User: A phenylalanine sits in a helix of my target, RelE, the mRNA-degrading toxin of the RelBE toxin-antitoxin system from Methylomagnum ishizawai. What does an 82-residue minibinder need to grip the surface around it?

Target: MVTISPQAAIAIRSLLPQDRNRIEYQTHLLARFPDDEYILRHVQRLTGEKSTYLLRATPELRILFRYEQGETEVLDVVAHRRLEKMFYSVY

Starting binder: MDELDKKVAKIADGLYKLLGLNYSEEEKKKIIKKAAKNPKVKLSKEDKLFINIHRKIRAFLKEKDEKKLARFILLLKAFKNS

Folding the sequences together gives this model.
Amino acid sequence: MVTISPQAAIAIRSLLPQDRNRIEYQTHLLARFPDDEYILRHVQRLTGEKSTYLLRATPELRILFRYEQGETEVLDVVAHRRLEKMFYSVY
Amino acid sequence: MDELDKKVAKIADGLYKLLGLNYSEEEKKKIIKKAAKNPKVKLSKEDKLFINIHRKIRAFLKEKDEKKLARFILLLKAFKNS
């Protein structure tokens, strides 16, 4: 079962249509995590987390999700460039 | 050391270690003072990362905004793995 958090839903709706279609497809594929080798090639468990993972859905877009006991929750969708700005900009 | 400062140090130091930022306490004080003194000062990428984490953790703890704090930490871990 895959659920979408409120934060992730907002992020997905803000994407350009082409990116949104790709991200929505990728979230459906997460229903097969951890059993799909294609998905596993693009997934990494977050350092310091037991149940939280990062899927590199496109060269720029990342899907952040939690997986526990067969249940997947998509927590956020973020662009790598936004993360760089968030952590390297001093205002 | 007051209660806010203790909480900030406890959380932020774990994150610095995770990111490989090995600053001494004196180096931390110097960077914080330098950035506060001149907002336009040029900082290395590592110093920028340090000060952004310091300021954000402190702000979220002061506001007692646990949801924003948790999200910030999670996004930082995503950034490291990105």

Advisor: Every structure and effect on binding here comes from computation, not experiment. That residue is the target's Phe87, and the binder's third and fourth helices lie against it.

User: The first trial pairs Leu43Phe, at a loop residue grazing target Val90, with Arg71Tyr, at a helix 4 residue salt-bridged to target Asp76. Is binding enhanced?

Advisor: No, predicted binding is essentially unaltered. Phe43 makes no lasting contact, while Tyr71 hydrogen-bonds to target Gln7 and Asp76, perhaps offsetting the lost salt bridge. The starting design remains the parent, the best so far, on which the next trial builds.

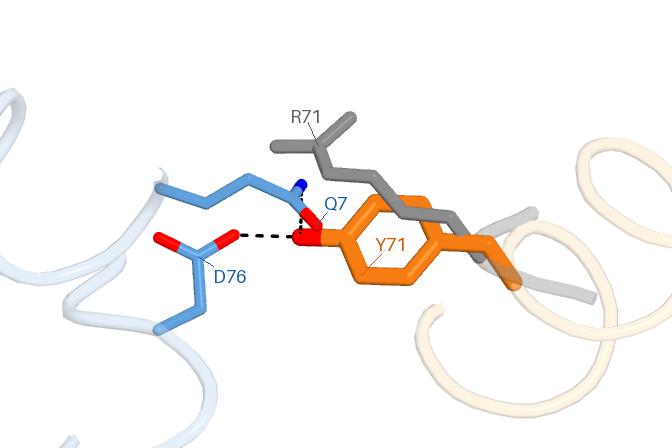
Arg71Tyr, with the old side chain gray, the new one orange, and target Gln7 and Asp76 blue. Throughout, dashed lines are the polar contacts of just the one model drawn; some don't hold up in repeat predictions, and the text doesn't count them.

User: Asn81 in helix 4 touches target Gln44 and Leu46 and hydrogen-bonds to Thr47. Does Asn81Ala weaken the interaction?

Advisor: No, the modelled interaction is essentially unaffected, so the parent stays. Alanine keeps only the Gln44 contact, suggesting that those hydrogen bonds add little net benefit.

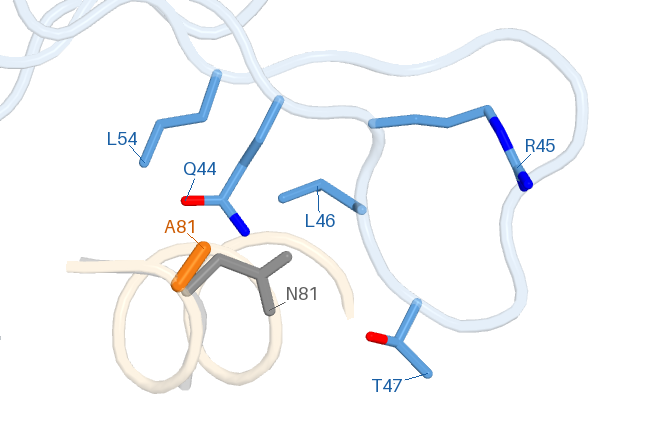
Asn81Ala near target Gln44, Leu46 and Thr47.

User: Lys7 in helix 1 has no stable target contact. Does Lys7Arg help or hurt?

Advisor: Neither, by prediction. Arginine keeps the charge and also stays off the target. New contacts elsewhere, including binder Arg55 with target Tyr91, bring no clear gain.

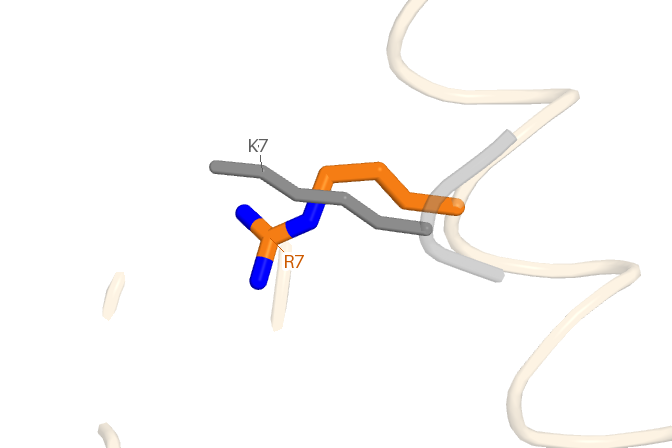
Lys7Arg, with no target residue nearby.

User: Leu19, also in helix 1, makes no lasting target contact either. Does the binder bind better with Leu19His?

Advisor: Yes, it is predicted to bind better, and this becomes the parent. Histidine does not engage the target, and binder Lys80 and Asn81 lose their contacts with target Thr47. The contacts do not explain the gain.

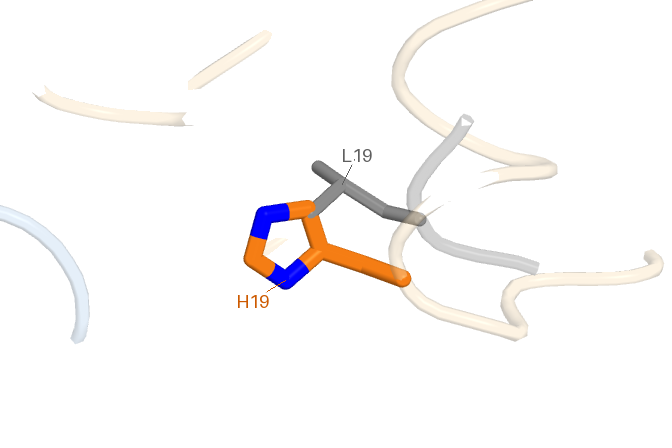
Leu19His, with no target residue close enough to draw.

User: Binder Asn81 now hydrogen-bonds to target Gln44 and, through its backbone, Arg56. After Asn81Ala, does this parent attach better than before?

Advisor: Yes, it attaches better in the model, and the substitution is kept. Alanine still touches Gln44 and retains the backbone bond, while binder Leu74 gains target Thr52. The same substitution was neutral earlier, so its value apparently depends on the surrounding design.

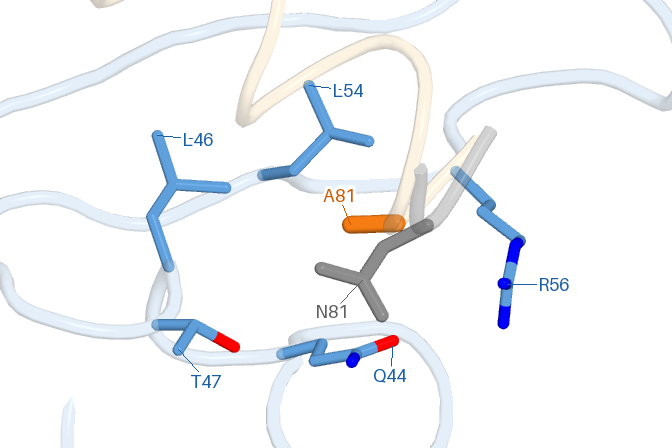
Asn81Ala near target Gln44, Thr47 and Arg56.

User: Binder Leu18 rests against target Thr47, and binder Leu76 against target Phe87. Is binding enhanced by Leu18Glu with Leu76Ala?

Advisor: Yes, computed binding is enhanced, and both carry forward. Each keeps its partner. Binder Leu43, Ile53 and Phe72 gain target Val90, Phe87 and Met86 respectively, though some other contacts disappear. A smaller residue at 76 may let the helices settle around Phe87, but this trial cannot separate the two substitutions.

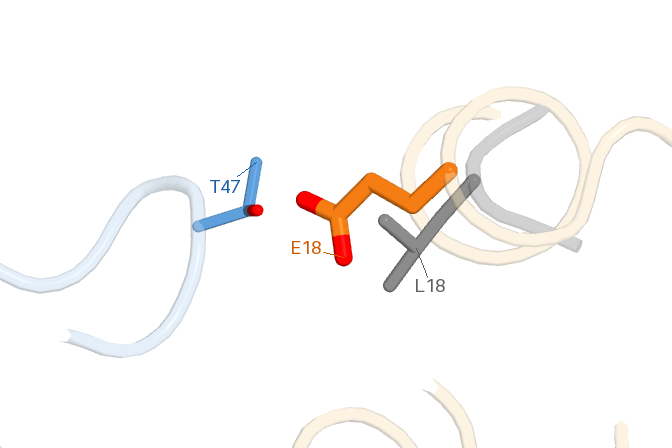
Leu18Glu beside target Thr47.

User: His54 and Glu63 in helix 3 lack steady target partners. Does His54Tyr with Glu63Gln weaken the interaction?

Advisor: No, the predicted interaction is essentially unaffected. Neither replacement engages the target, which is probably why, and neither is kept.

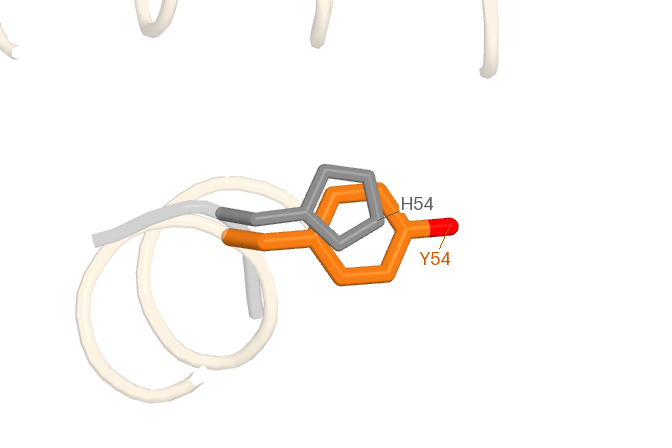
His54Tyr, with no target residue nearby.

User: Binder Lys56 is also off the interface in helix 3. Does Lys56Gly help or hurt?

Advisor: Neither, in the model. Glycine makes no target contact, though binder Ala78 picks up target Leu54. Glycine often destabilizes helices, but no cost shows here.

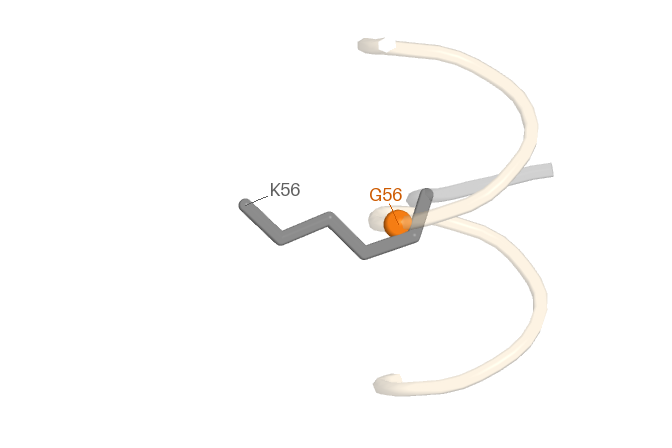
Lys56Gly, with no target residue in view.

User: Binder Arg58 has no regular target partner. Is binding better with Arg58Glu?

Advisor: No, it is predicted to be worse. Glutamate also stays off the target, yet binder Phe72 loses target Met86. Reversing the charge might disturb the binder's own helices, though no direct contact explains it.

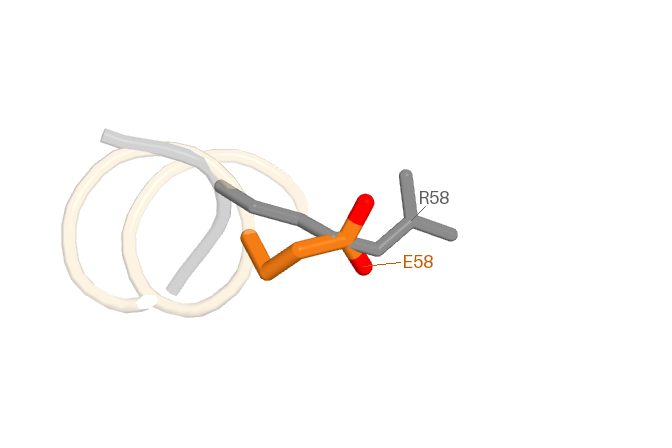
Arg58Glu, with no target residue nearby.

User: Binder Ala81 bonds through its backbone to target Arg56. Could you say whether the binder attaches better after Ala81Glu?

Advisor: It is expected to attach about as before, so alanine stays. Glutamate keeps that bond, touches target Gln44 and hydrogen-bonds to Thr47. The cost of shedding water may cancel what these contacts offer.

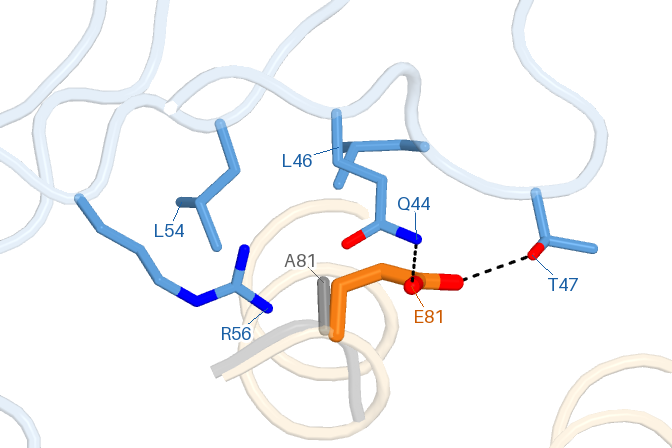
Ala81Glu near target Gln44, Thr47 and Arg56.

User: Binder Ile53 touches target Phe87, while binder Phe79 nestles among target His80, Leu83, Glu84, Phe87 and Tyr88. Is binding enhanced by Ile53Arg with Phe79Lys?

Advisor: No, predicted binding is greatly diminished, and the binder can no longer be placed reliably on the target. Putting positive charges into a largely hydrophobic patch is the likely cause, though neither substitution can be blamed alone.

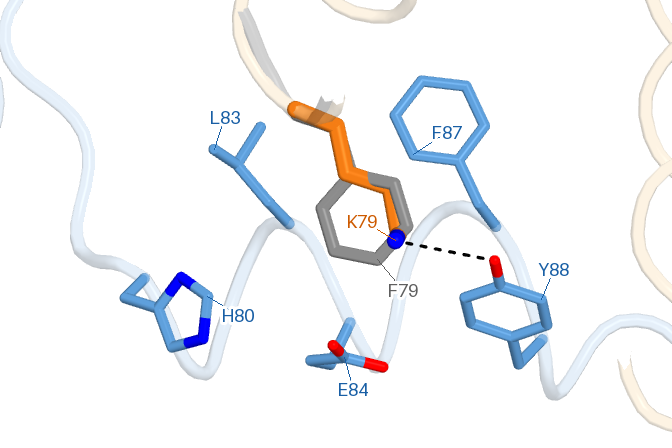
Phe79Lys among target His80, Leu83, Glu84, Phe87 and Tyr88.

User: Phe72 in helix 4 lies against target Met86 and Phe87. Does Phe72Trp weaken the interaction?

Advisor: Yes, it weakens the modelled interaction. Tryptophan keeps Phe87 but loses Met86, and binder Ile53 and Phe79 lose target Phe87 and His80 respectively. The larger ring probably crowds a snug cluster.

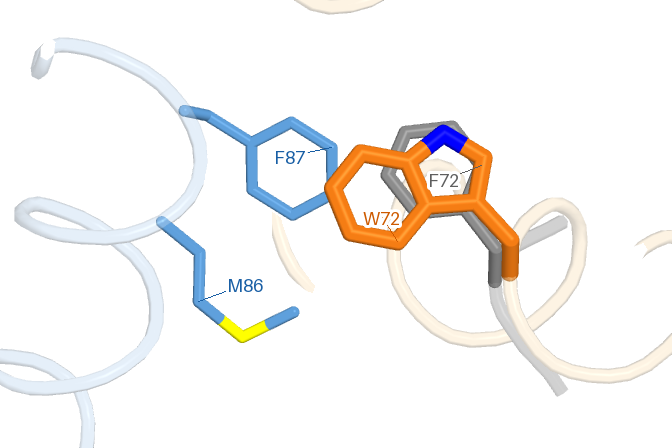
Phe72Trp beside target Met86 and Phe87.

User: Lys45 in helix 3 leans on target Tyr88. Does Lys45Asn help or hurt?

Advisor: Neither, as computed. Asparagine still touches Tyr88, so this contact seems not to require a positive charge.

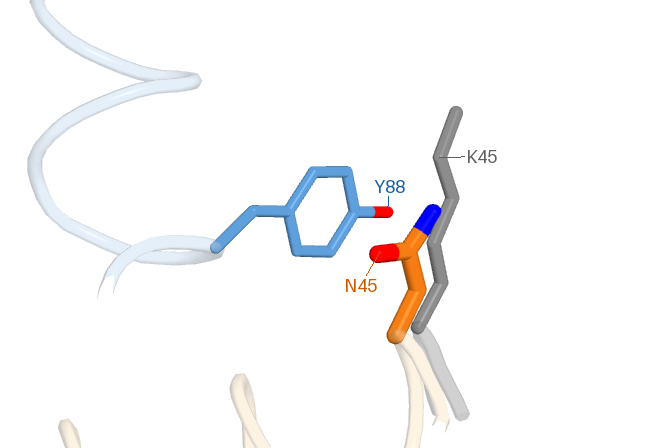
Lys45Asn beside target Tyr88.

User: Pro39, in a binder loop, just brushes target Tyr91. Does the binder bind better with Pro39Leu?

Advisor: No, predicted binding is about the same. Leucine finds no steady partner, suggesting that this position is peripheral.

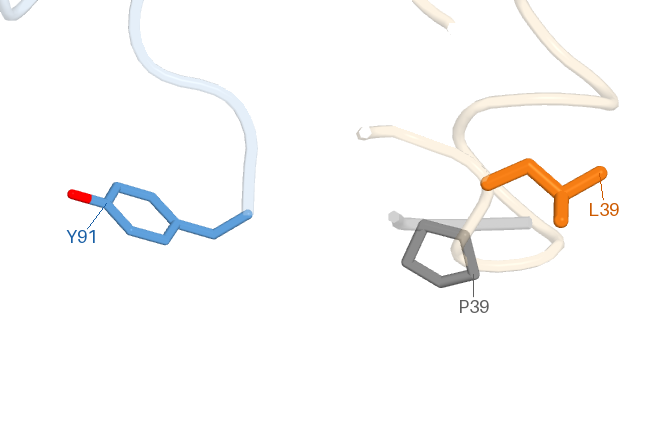
Pro39Leu near target Tyr91.

User: Lys29 in helix 2 and Ala59 in helix 3 sit outside the interface. After Lys29Arg and Ala59Lys, does the binder attach better?

Advisor: No, it attaches about as before in the model, presumably because neither new side chain engages the target.

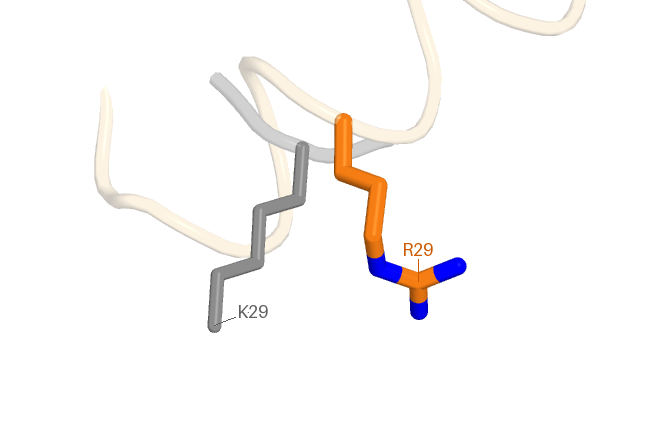
Lys29Arg, with no target residue in view.

User: Leu49 in helix 3 presses against target Phe87. Is binding enhanced by Leu49Tyr?

Advisor: No, computed binding is diminished. Tyrosine touches target Phe87 and Tyr88, and its backbone hydrogen-bonds to that of Phe87. However, binder Leu43 loses target Val90, and binder Leu74 loses target Leu64. The added bulk may shift the binder, trading overall fit for local contacts.

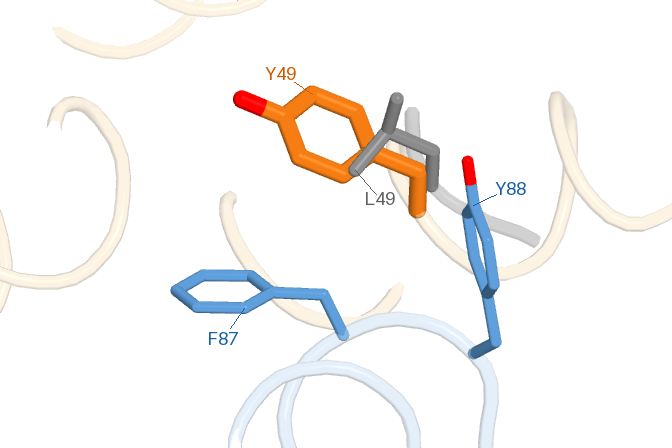
Leu49Tyr beside target Phe87 and Tyr88.

User: Back at binder Pro39, which skims target Tyr91, does Pro39Tyr weaken the interaction?

Advisor: No, the predicted interaction is essentially unaffected. Tyrosine does settle against Tyr91, but contact with the target's terminal residue seems to be worth little, and proline stays.

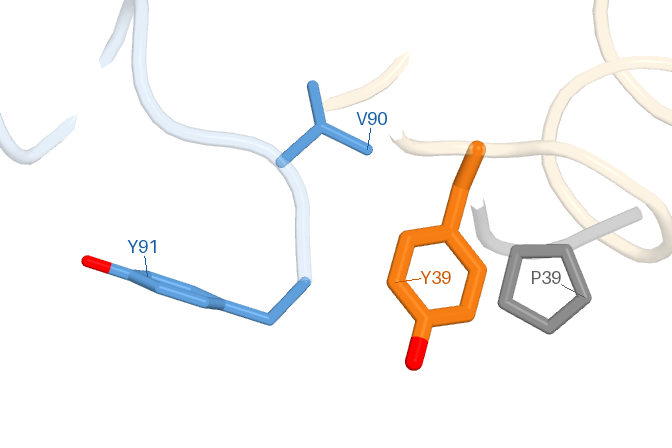
Pro39Tyr near target Val90 and Tyr91.

User: Glu18 in helix 1 touches target Thr47. Does Glu18Leu, restoring the original residue, help or hurt?

Advisor: Neither, by prediction, so glutamate stays. Leucine touches Thr47 too. This suggests that Leu76Ala supplied most of the earlier paired gain.

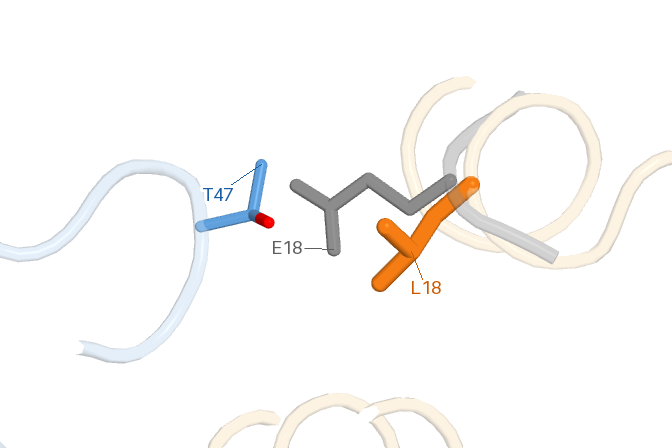
Glu18Leu beside target Thr47.

User: Which design comes out best overall?

Advisor: The one carrying Leu18Glu, Leu19His, Leu76Ala and Asn81Ala. It is predicted to bind far better than the starting design, and its interface is modelled with confidence.

Final binder: MDELDKKVAKIADGLYKEHGLNYSEEEKKKIIKKAAKNPKVKLSKEDKLFINIHRKIRAFLKEKDEKKLARFILLAKAFKAS

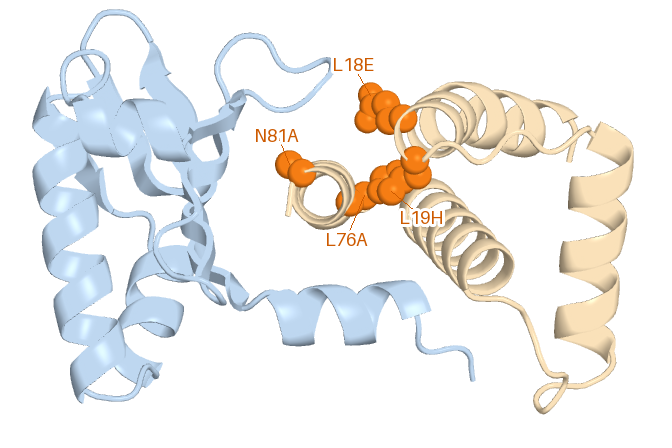
The final complex, with the target pale blue, the binder pale orange and the changed side chains as orange spheres.

User: What does this target want from a binder?

Advisor: The predictions favor a close hydrophobic fit around target Phe87 and its neighbors Leu83, Met86 and Tyr88. The binder supplies aliphatic Leu49, Ile53 and Leu75, aromatic Phe72 and Phe79, and a small alanine at 76.

Polar contacts border that core. Binder Asn52 hydrogen-bonds to the target backbone at Phe87 and Ser89, and binder Ser82 to target Arg62 and His80, though neither binder position is varied. Binder Arg71 pairs with target Asp76, where a hydrogen-bonding tyrosine may also serve. At binder position 81, alanine suffices, probably because the backbone makes the bond to target Arg56. Binder positions 18, 39 and 45 tolerate the alternatives tried.

The predictions disfavor larger rings at binder positions 49 and 72, positive charges at 53 and 79 together, and charge reversal at 58. That reversal and the gain from His19 suggest that residues off the interface matter too. Overall, the modelled fit around Phe87 counts for more than extra contacts at the edges.